User: A tyrosine in a loop of the target, a DUF2442 domain-containing protein, sits among aspartates at the site where a 64-residue minibinder is modelled.

The target sequence is: MFHKIRAVHTLPDYRLHIQFSEGLTKIYDVKPLFTKWAAFKRLENESELFDDVEVDTGGYGIVWNDELDLSCDELYENGKTVKTPFDGLIAMSDATLLWGLHESTLRKAIAYGKLVNGIDACKYGKQWVISAEAMKREYGQPVN

The starting binder is: MKEKIEKVKKEIANKLRNARYEFIHLLREAGVKVDDEVIKKVKDKFFEIRDELIELAIKIIKSQ

Co-folded model of the target and the binder:
Amino acid sequence: MFHKIRAVHTLPDYRLHIQFSEGLTKIYDVKPLFTKWAAFKRLENESELFDDVEVDTGGYGIVWNDELDLSCDELYENGKTVKTPFDGLIAMSDATLLWGLHESTLRKAIAYGKLVNGIDACKYGKQWVISAEAMKREYGQPVN
Amino acid sequence: MKEKIEKVKKEIANKLRNARYEFIHLLREAGVKVDDEVIKKVKDKFFEIRDELIELAIKIIKSQ
């Protein structure tokens, strides 16, 4: 399936920090693309372009401009997985999309203890964050 | 007018980029080996289609 992207941030030396909606984090090195795809040399030649990257609508890729983009498949397959304190944490809105559930279902699951508040899910400010492991335990593998 | 044209151009580009991602995915699901040459061919064709549709949209907008 598509490994949708939640966020992208730039790092030094033409590297990208990619946060996937499923709670996985990878670092992707863009430099090999400079020789593979001529258009990607623009990122090296135009000093501010690299930092302009944004996640595409729907999370299927990242985009610098109309000529330069990378698919979520490329970032997933060729990125290097790294450990972060946020691994395996999913926003409630992403969990509904990944499992094909309604938010009211997950809110009730928390209220009744199917997802244990403070262990499987926690409210950070105004937003619920849910453990990917807890979602798999209670609802199986993601369907999207 | 200029704002309308720029909005339409941006939306056409966005929709075709997403369609290209889906097209590659469908090829992989069908068992096609998607190597760099296939990716280049598909990308070149989608860029060509994008540019033609933008040109057409601008002509239609300006004719009204």

How do they meet?

Expert: The structures here, like every gain or loss in binding, come from computation rather than experiment. The binder's first helix lays Tyr21 against that tyrosine, Tyr60, while its Arg17 and Arg20 pair with the target's Asp56 and Asp69. Its second helix reaches the target's Lys36, Trp37 and Glu67. Each design makes substitutions in the template, the best binder so far.

User: What do E11I, L16A and V38T do?

Expert: This design ranks better and becomes the template. None of these positions steadily touches the target before or after, so any effect is probably indirect. Elsewhere, binder Asn14 gains hydrogen bonds to the target's Asp56 and Thr57 backbone, while binder Arg28 loses its salt bridge to target Asp73.

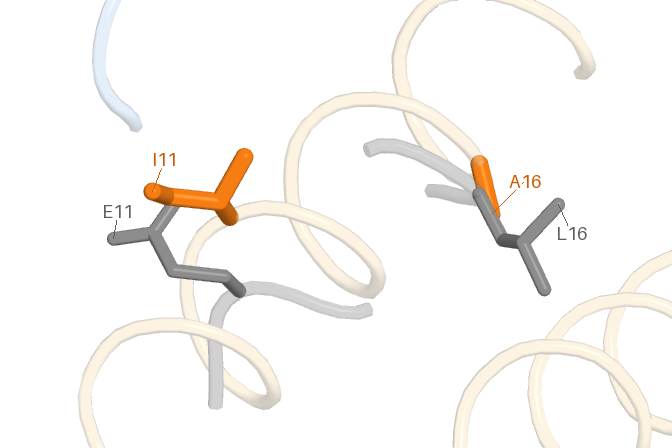
E11I and L16A, with old side chains gray and new ones orange; target residues, blue in close-ups, are too distant to appear. Only one of the repeated predictions is pictured each time, with dashes for its possible hydrogen bonds; a bond that most other predictions lack is treated as absent in the text.

User: What about Y21H with F23Y?

Expert: The pair scores far below the template. Histidine keeps the tyrosine's hydrogen bond to target Asp69 and still meets Tyr60 and Ser71, but no longer packs against Gly61 or Asp69. A smaller, more polar ring may suit this patch poorly, though position 23, which makes no lasting contact, could contribute.

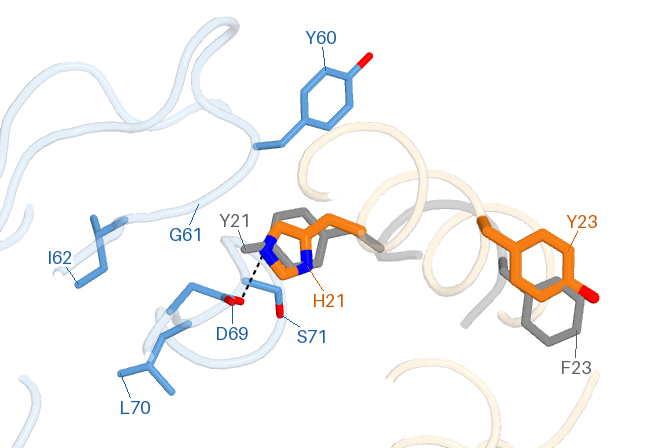
Y21H and F23Y, with target Tyr60, Gly61, Asp69 and Ser71.

User: And A13R, R17K and E29V?

Expert: They are expected to hurt greatly, and no reliable binding arrangement emerges. In the template, Ala13 and Glu29 only graze the target, whereas Arg17 pairs with its Asp56 and rests on Val63 and Asp69. Lysine keeps the charge but lacks arginine's broad, flat tip, making R17K the likeliest cause.

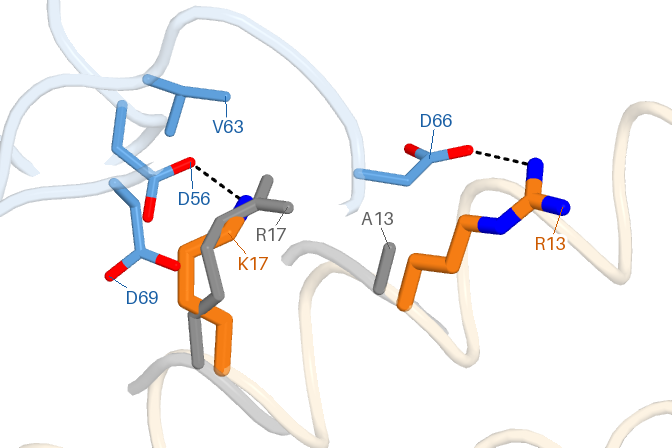
R17K and A13R, with target Asp56, Val63, Asp66 and Asp69.

User: How do H25F and D36Y fare?

Expert: They rank worse. Phenylalanine at 25 packs against the target's Met1 and Phe2 but cannot make histidine's hydrogen bond to Asp73. In the second helix, Tyr36 reaches target Leu33 and Glu74, giving up the salt bridge to Lys36 and the contact with Trp37. Either loss could matter.

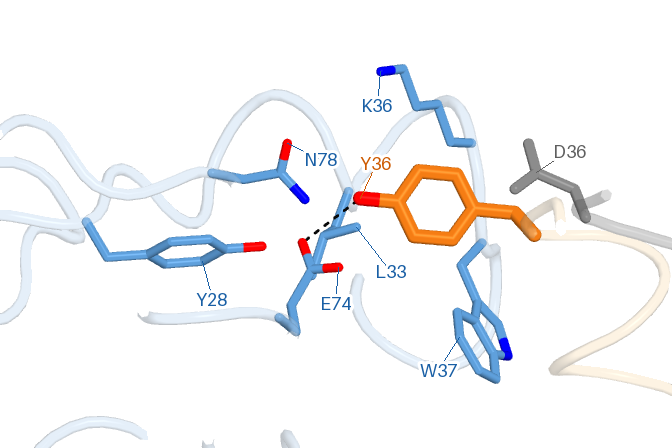
D36Y, with target Leu33, Lys36, Trp37 and Glu74.

User: Suppose R17K comes with K40E.

Expert: That scores far below the template, and the binder's placement is uncertain. Binder Lys40 only brushes target Trp37, though glutamate there adds negative charge near an acidic site. The shared R17K suggests that charge alone cannot replace Arg17.

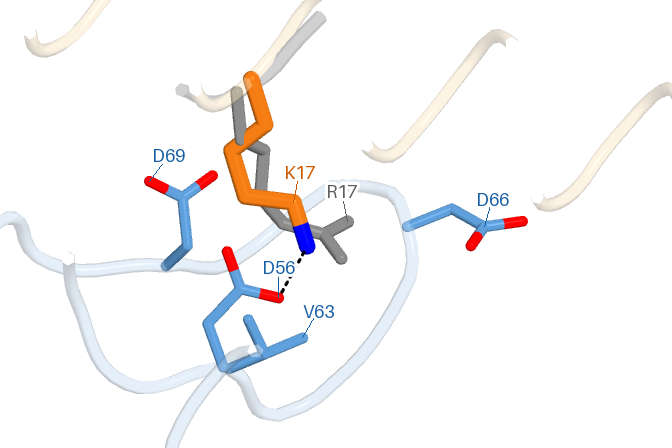
R17K, with target Asp56, Val63, Asp66 and Asp69.

User: What happens with F47L and R50V in the second helix?

Expert: The design ranks far worse, with no dependable model of the complex. The template's Phe47 leans on target Glu67, while Arg50 forms a salt bridge with that glutamate and hydrogen-bonds to the Asp66 backbone. Valine can do neither of arginine's jobs, and leucine offers less surface than phenylalanine.

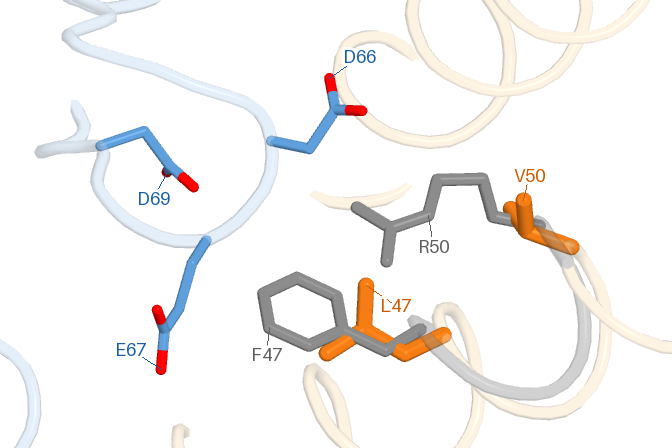
F47L and R50V, with target Asp66, Glu67 and Asp69.

User: And A13G with N14T?

Expert: These are expected to hurt. Asn14 hydrogen-bonds to the target's Asp56 and Thr57 backbone, which the shorter threonine scarcely reaches. Glycine at 13 loses a faint touch on target Asp66 and may also loosen the helix.

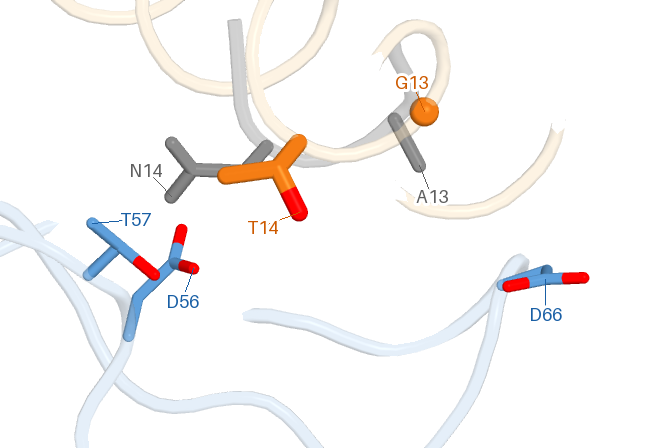
N14T and A13G, with target Asp56, Thr57 and Asp66.

User: Where do R17Y and H25V land?

Expert: Far below the template, without a trustworthy placement. Tyrosine cannot form Arg17's salt bridge to target Asp56, and valine cannot supply His25's hydrogen bond to target Asp73. Both remove a partner for an aspartate.

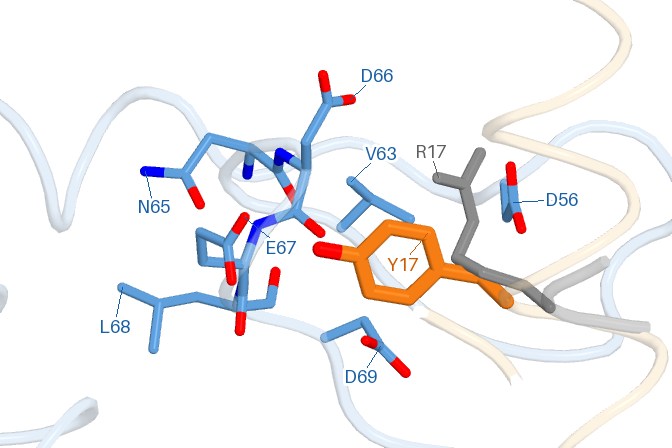
R17Y laid onto the earlier design's pose, with target Asp56, Val63 and Asp69.

User: What of N14D and Y21F?

Expert: Together they rank far worse. Aspartate at 14 loses the asparagine's hydrogen bonds and brings negative charge toward target Asp56. Phe21 spreads its packing to the target's Asp56 and Leu70 but has no hydroxyl for Asp69. Wider contact does not make a better design here.

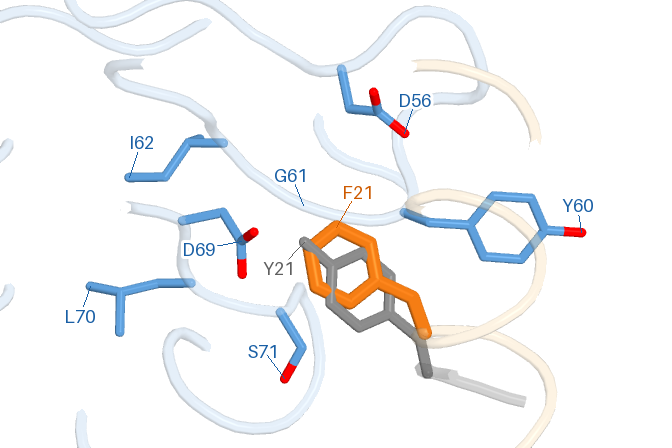
Y21F, with target Asp56, Tyr60, Asp69, Leu70 and Ser71.

User: How about Y21I and E22I?

Expert: This pair scores above the template and replaces it. Ile21 keeps contact with the target's Tyr60 and Ser71 without bonding to Asp69, so that hydrogen bond is dispensable here. Where Glu22 touches only target Phe2, Ile22 also reaches Tyr60, and a nonpolar side chain plausibly suits those rings better. Binder Arg17 also gains a salt bridge to target Asp66, and Asn18 a hydrogen bond to the Thr57 backbone.

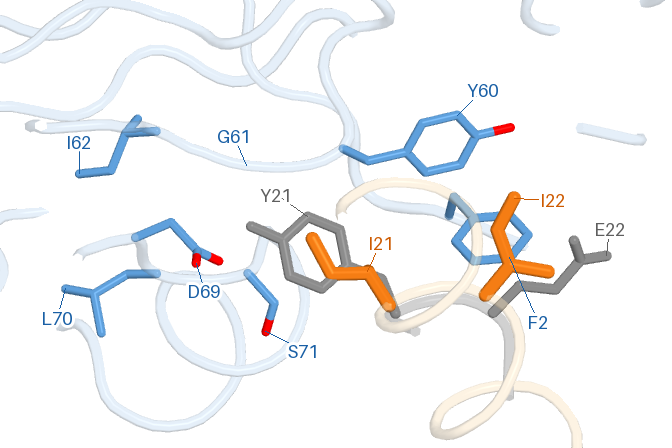
Y21I and E22I, with target Phe2, Tyr60, Asp69 and Ser71.

User: And K40V with K43M?

Expert: They are expected to help, and both carry forward into the template. Valine packs against target Trp37, which Lys40 hardly meets, although binder Ile39 loses its contact with that ring. Met43 drops the lysine's glancing contacts with the target's Phe40, Glu67 and Asp69. A nonpolar partner for the tryptophan may explain the gain, but neither substitution appears alone.

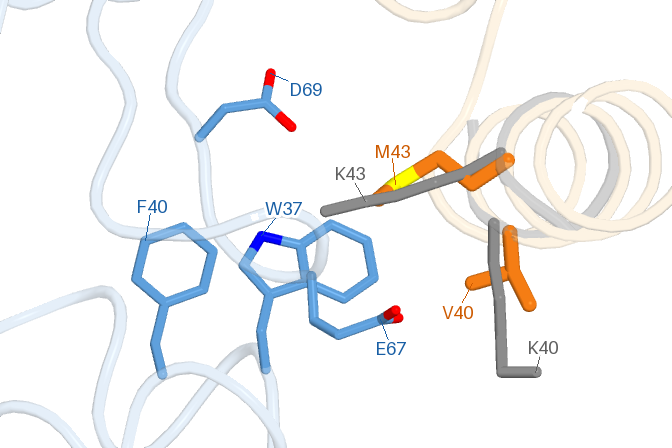
K40V and K43M, with target Trp37, Phe40, Glu67 and Asp69.

User: What if N14D is paired with R20K?

Expert: The result ranks worse. Lys20 preserves the salt bridge to target Asp69, while Asp14 loses the hydrogen bonds to Asp56 and Thr57 and sits close to the negative Asp56. Repulsion is the likelier explanation, consistent with the earlier N14D design.

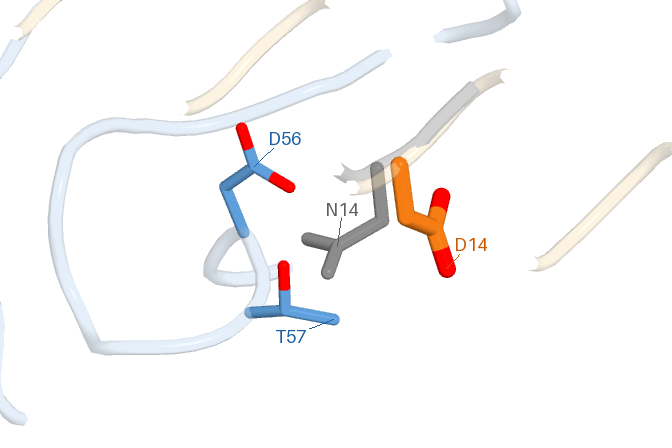
N14D, with target Asp56 and Thr57.

User: What do A16M, I21H and H25F give?

Expert: A design that scores below the template. Position 16 stays clear of the target. His21 retains isoleucine's packing partners and adds a hydrogen bond to target Asp69, but Phe25 keeps only target Phe2 and loses Asp73. The new bond apparently does not make up for the other changes.

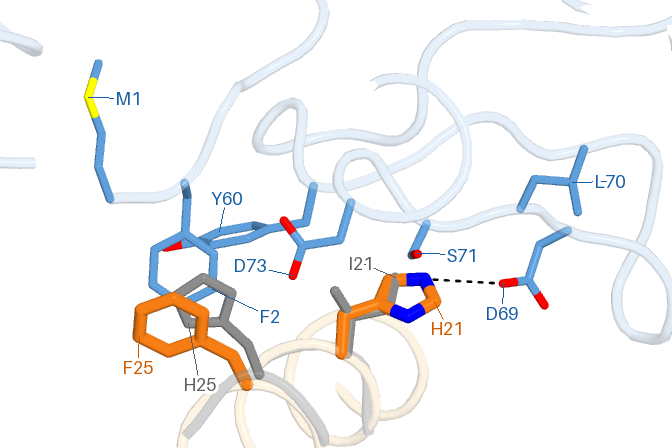
I21H and H25F, with target Phe2, Tyr60, Asp69 and Asp73.

User: And N18M with H25R?

Expert: That combination is expected to hurt. Met18 still touches target Tyr60 but loses the hydrogen bond to the Thr57 backbone. Arg25 stays on target Phe2, forms a salt bridge with Asp73 and bonds to the Met1 backbone. Those contacts look favorable, so the cost may lie at 18, or in arginine's greater flexibility.

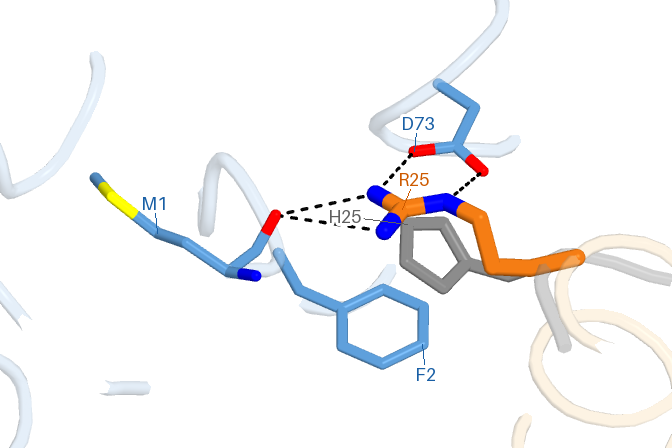
H25R, with target Met1, Phe2 and Asp73.

User: How do R17W, H25M and R50K compare?

Expert: They rank far worse, and the complex cannot be modelled with confidence. Tryptophan lacks Arg17's charge for the target's Asp56 and Asp66, and methionine lacks His25's hydrogen-bond donor for Asp73. Lysine at 50 may be less able than arginine to span the target's Glu67 and Asp66 backbone.

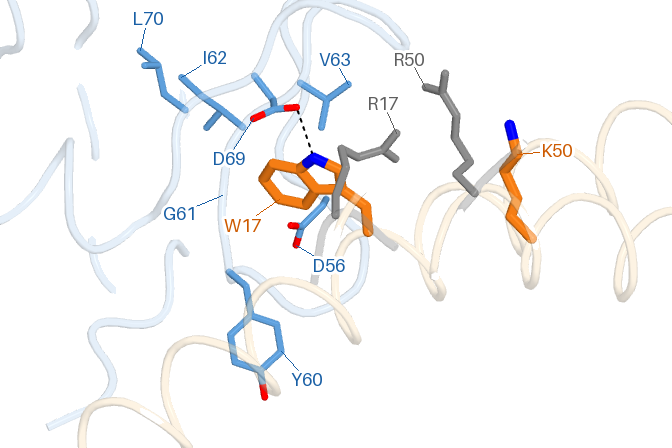
R17W and R50K, with target Asp56, Val63 and Asp69.

User: What about I21H, I22E and H25R?

Expert: This scores below the template. His21 again bonds to target Asp69, and Arg25 pairs with Asp73, but Glu22 loses target Phe2 and only skims Tyr60. Polar contacts seem a poor trade for nonpolar cover on those rings.

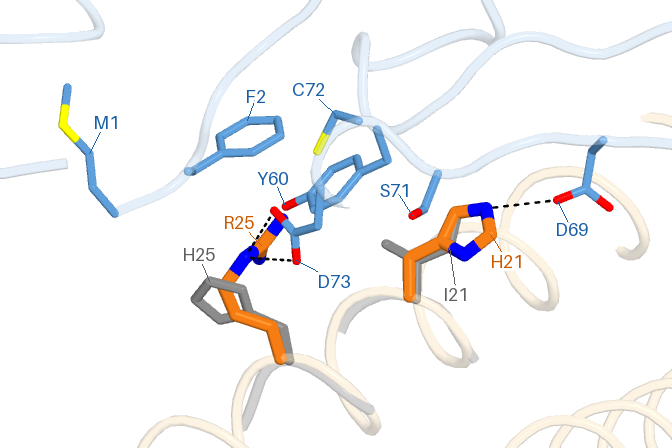
I21H and H25R, with target Phe2, Tyr60, Asp69 and Asp73.

User: Which design is best overall?

Expert: The one combining E11I, L16A, Y21I, E22I, V38T, K40V and K43M. It ranks far better than the start, with a confidently predicted interface.

Its sequence is: MKEKIEKVKKIIANKARNARIIFIHLLREAGVKVDDETIVKVMDKFFEIRDELIELAIKIIKSQ

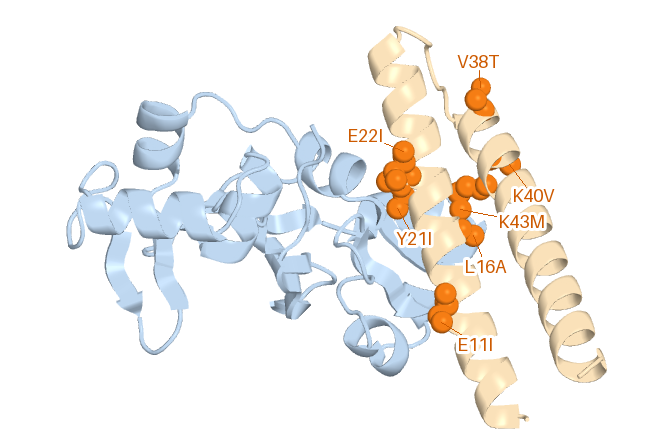
The final complex, with the target pale blue, the binder pale orange and side chains that differ from the start as orange spheres.

User: So what does this target want from a binder?

Expert: The predictions favor positive charge and hydrogen-bond donors facing its acidic residues. Binder Arg17 pairs with target Asp56 and Asp66, Arg20 with Asp69, and Arg50 with Glu67. Small amides at 14 and 18 suit the target's Thr57 backbone, and His25 serves both Asp73 and Phe2.

They also favor branched nonpolar side chains against the target's aromatic rings: Ile21 and Ile22 at Tyr60 and Phe2, and Val40 at Trp37, where binder Asp36 also pairs with target Lys36.

They disfavor negative charge at 14, histidine at 21 and replacing His25. The strongest warning concerns Arg17 and Arg50, since every design replacing either loses a reliable placement, even with lysine. Because substitutions always come in groups, each single-position preference remains an inference.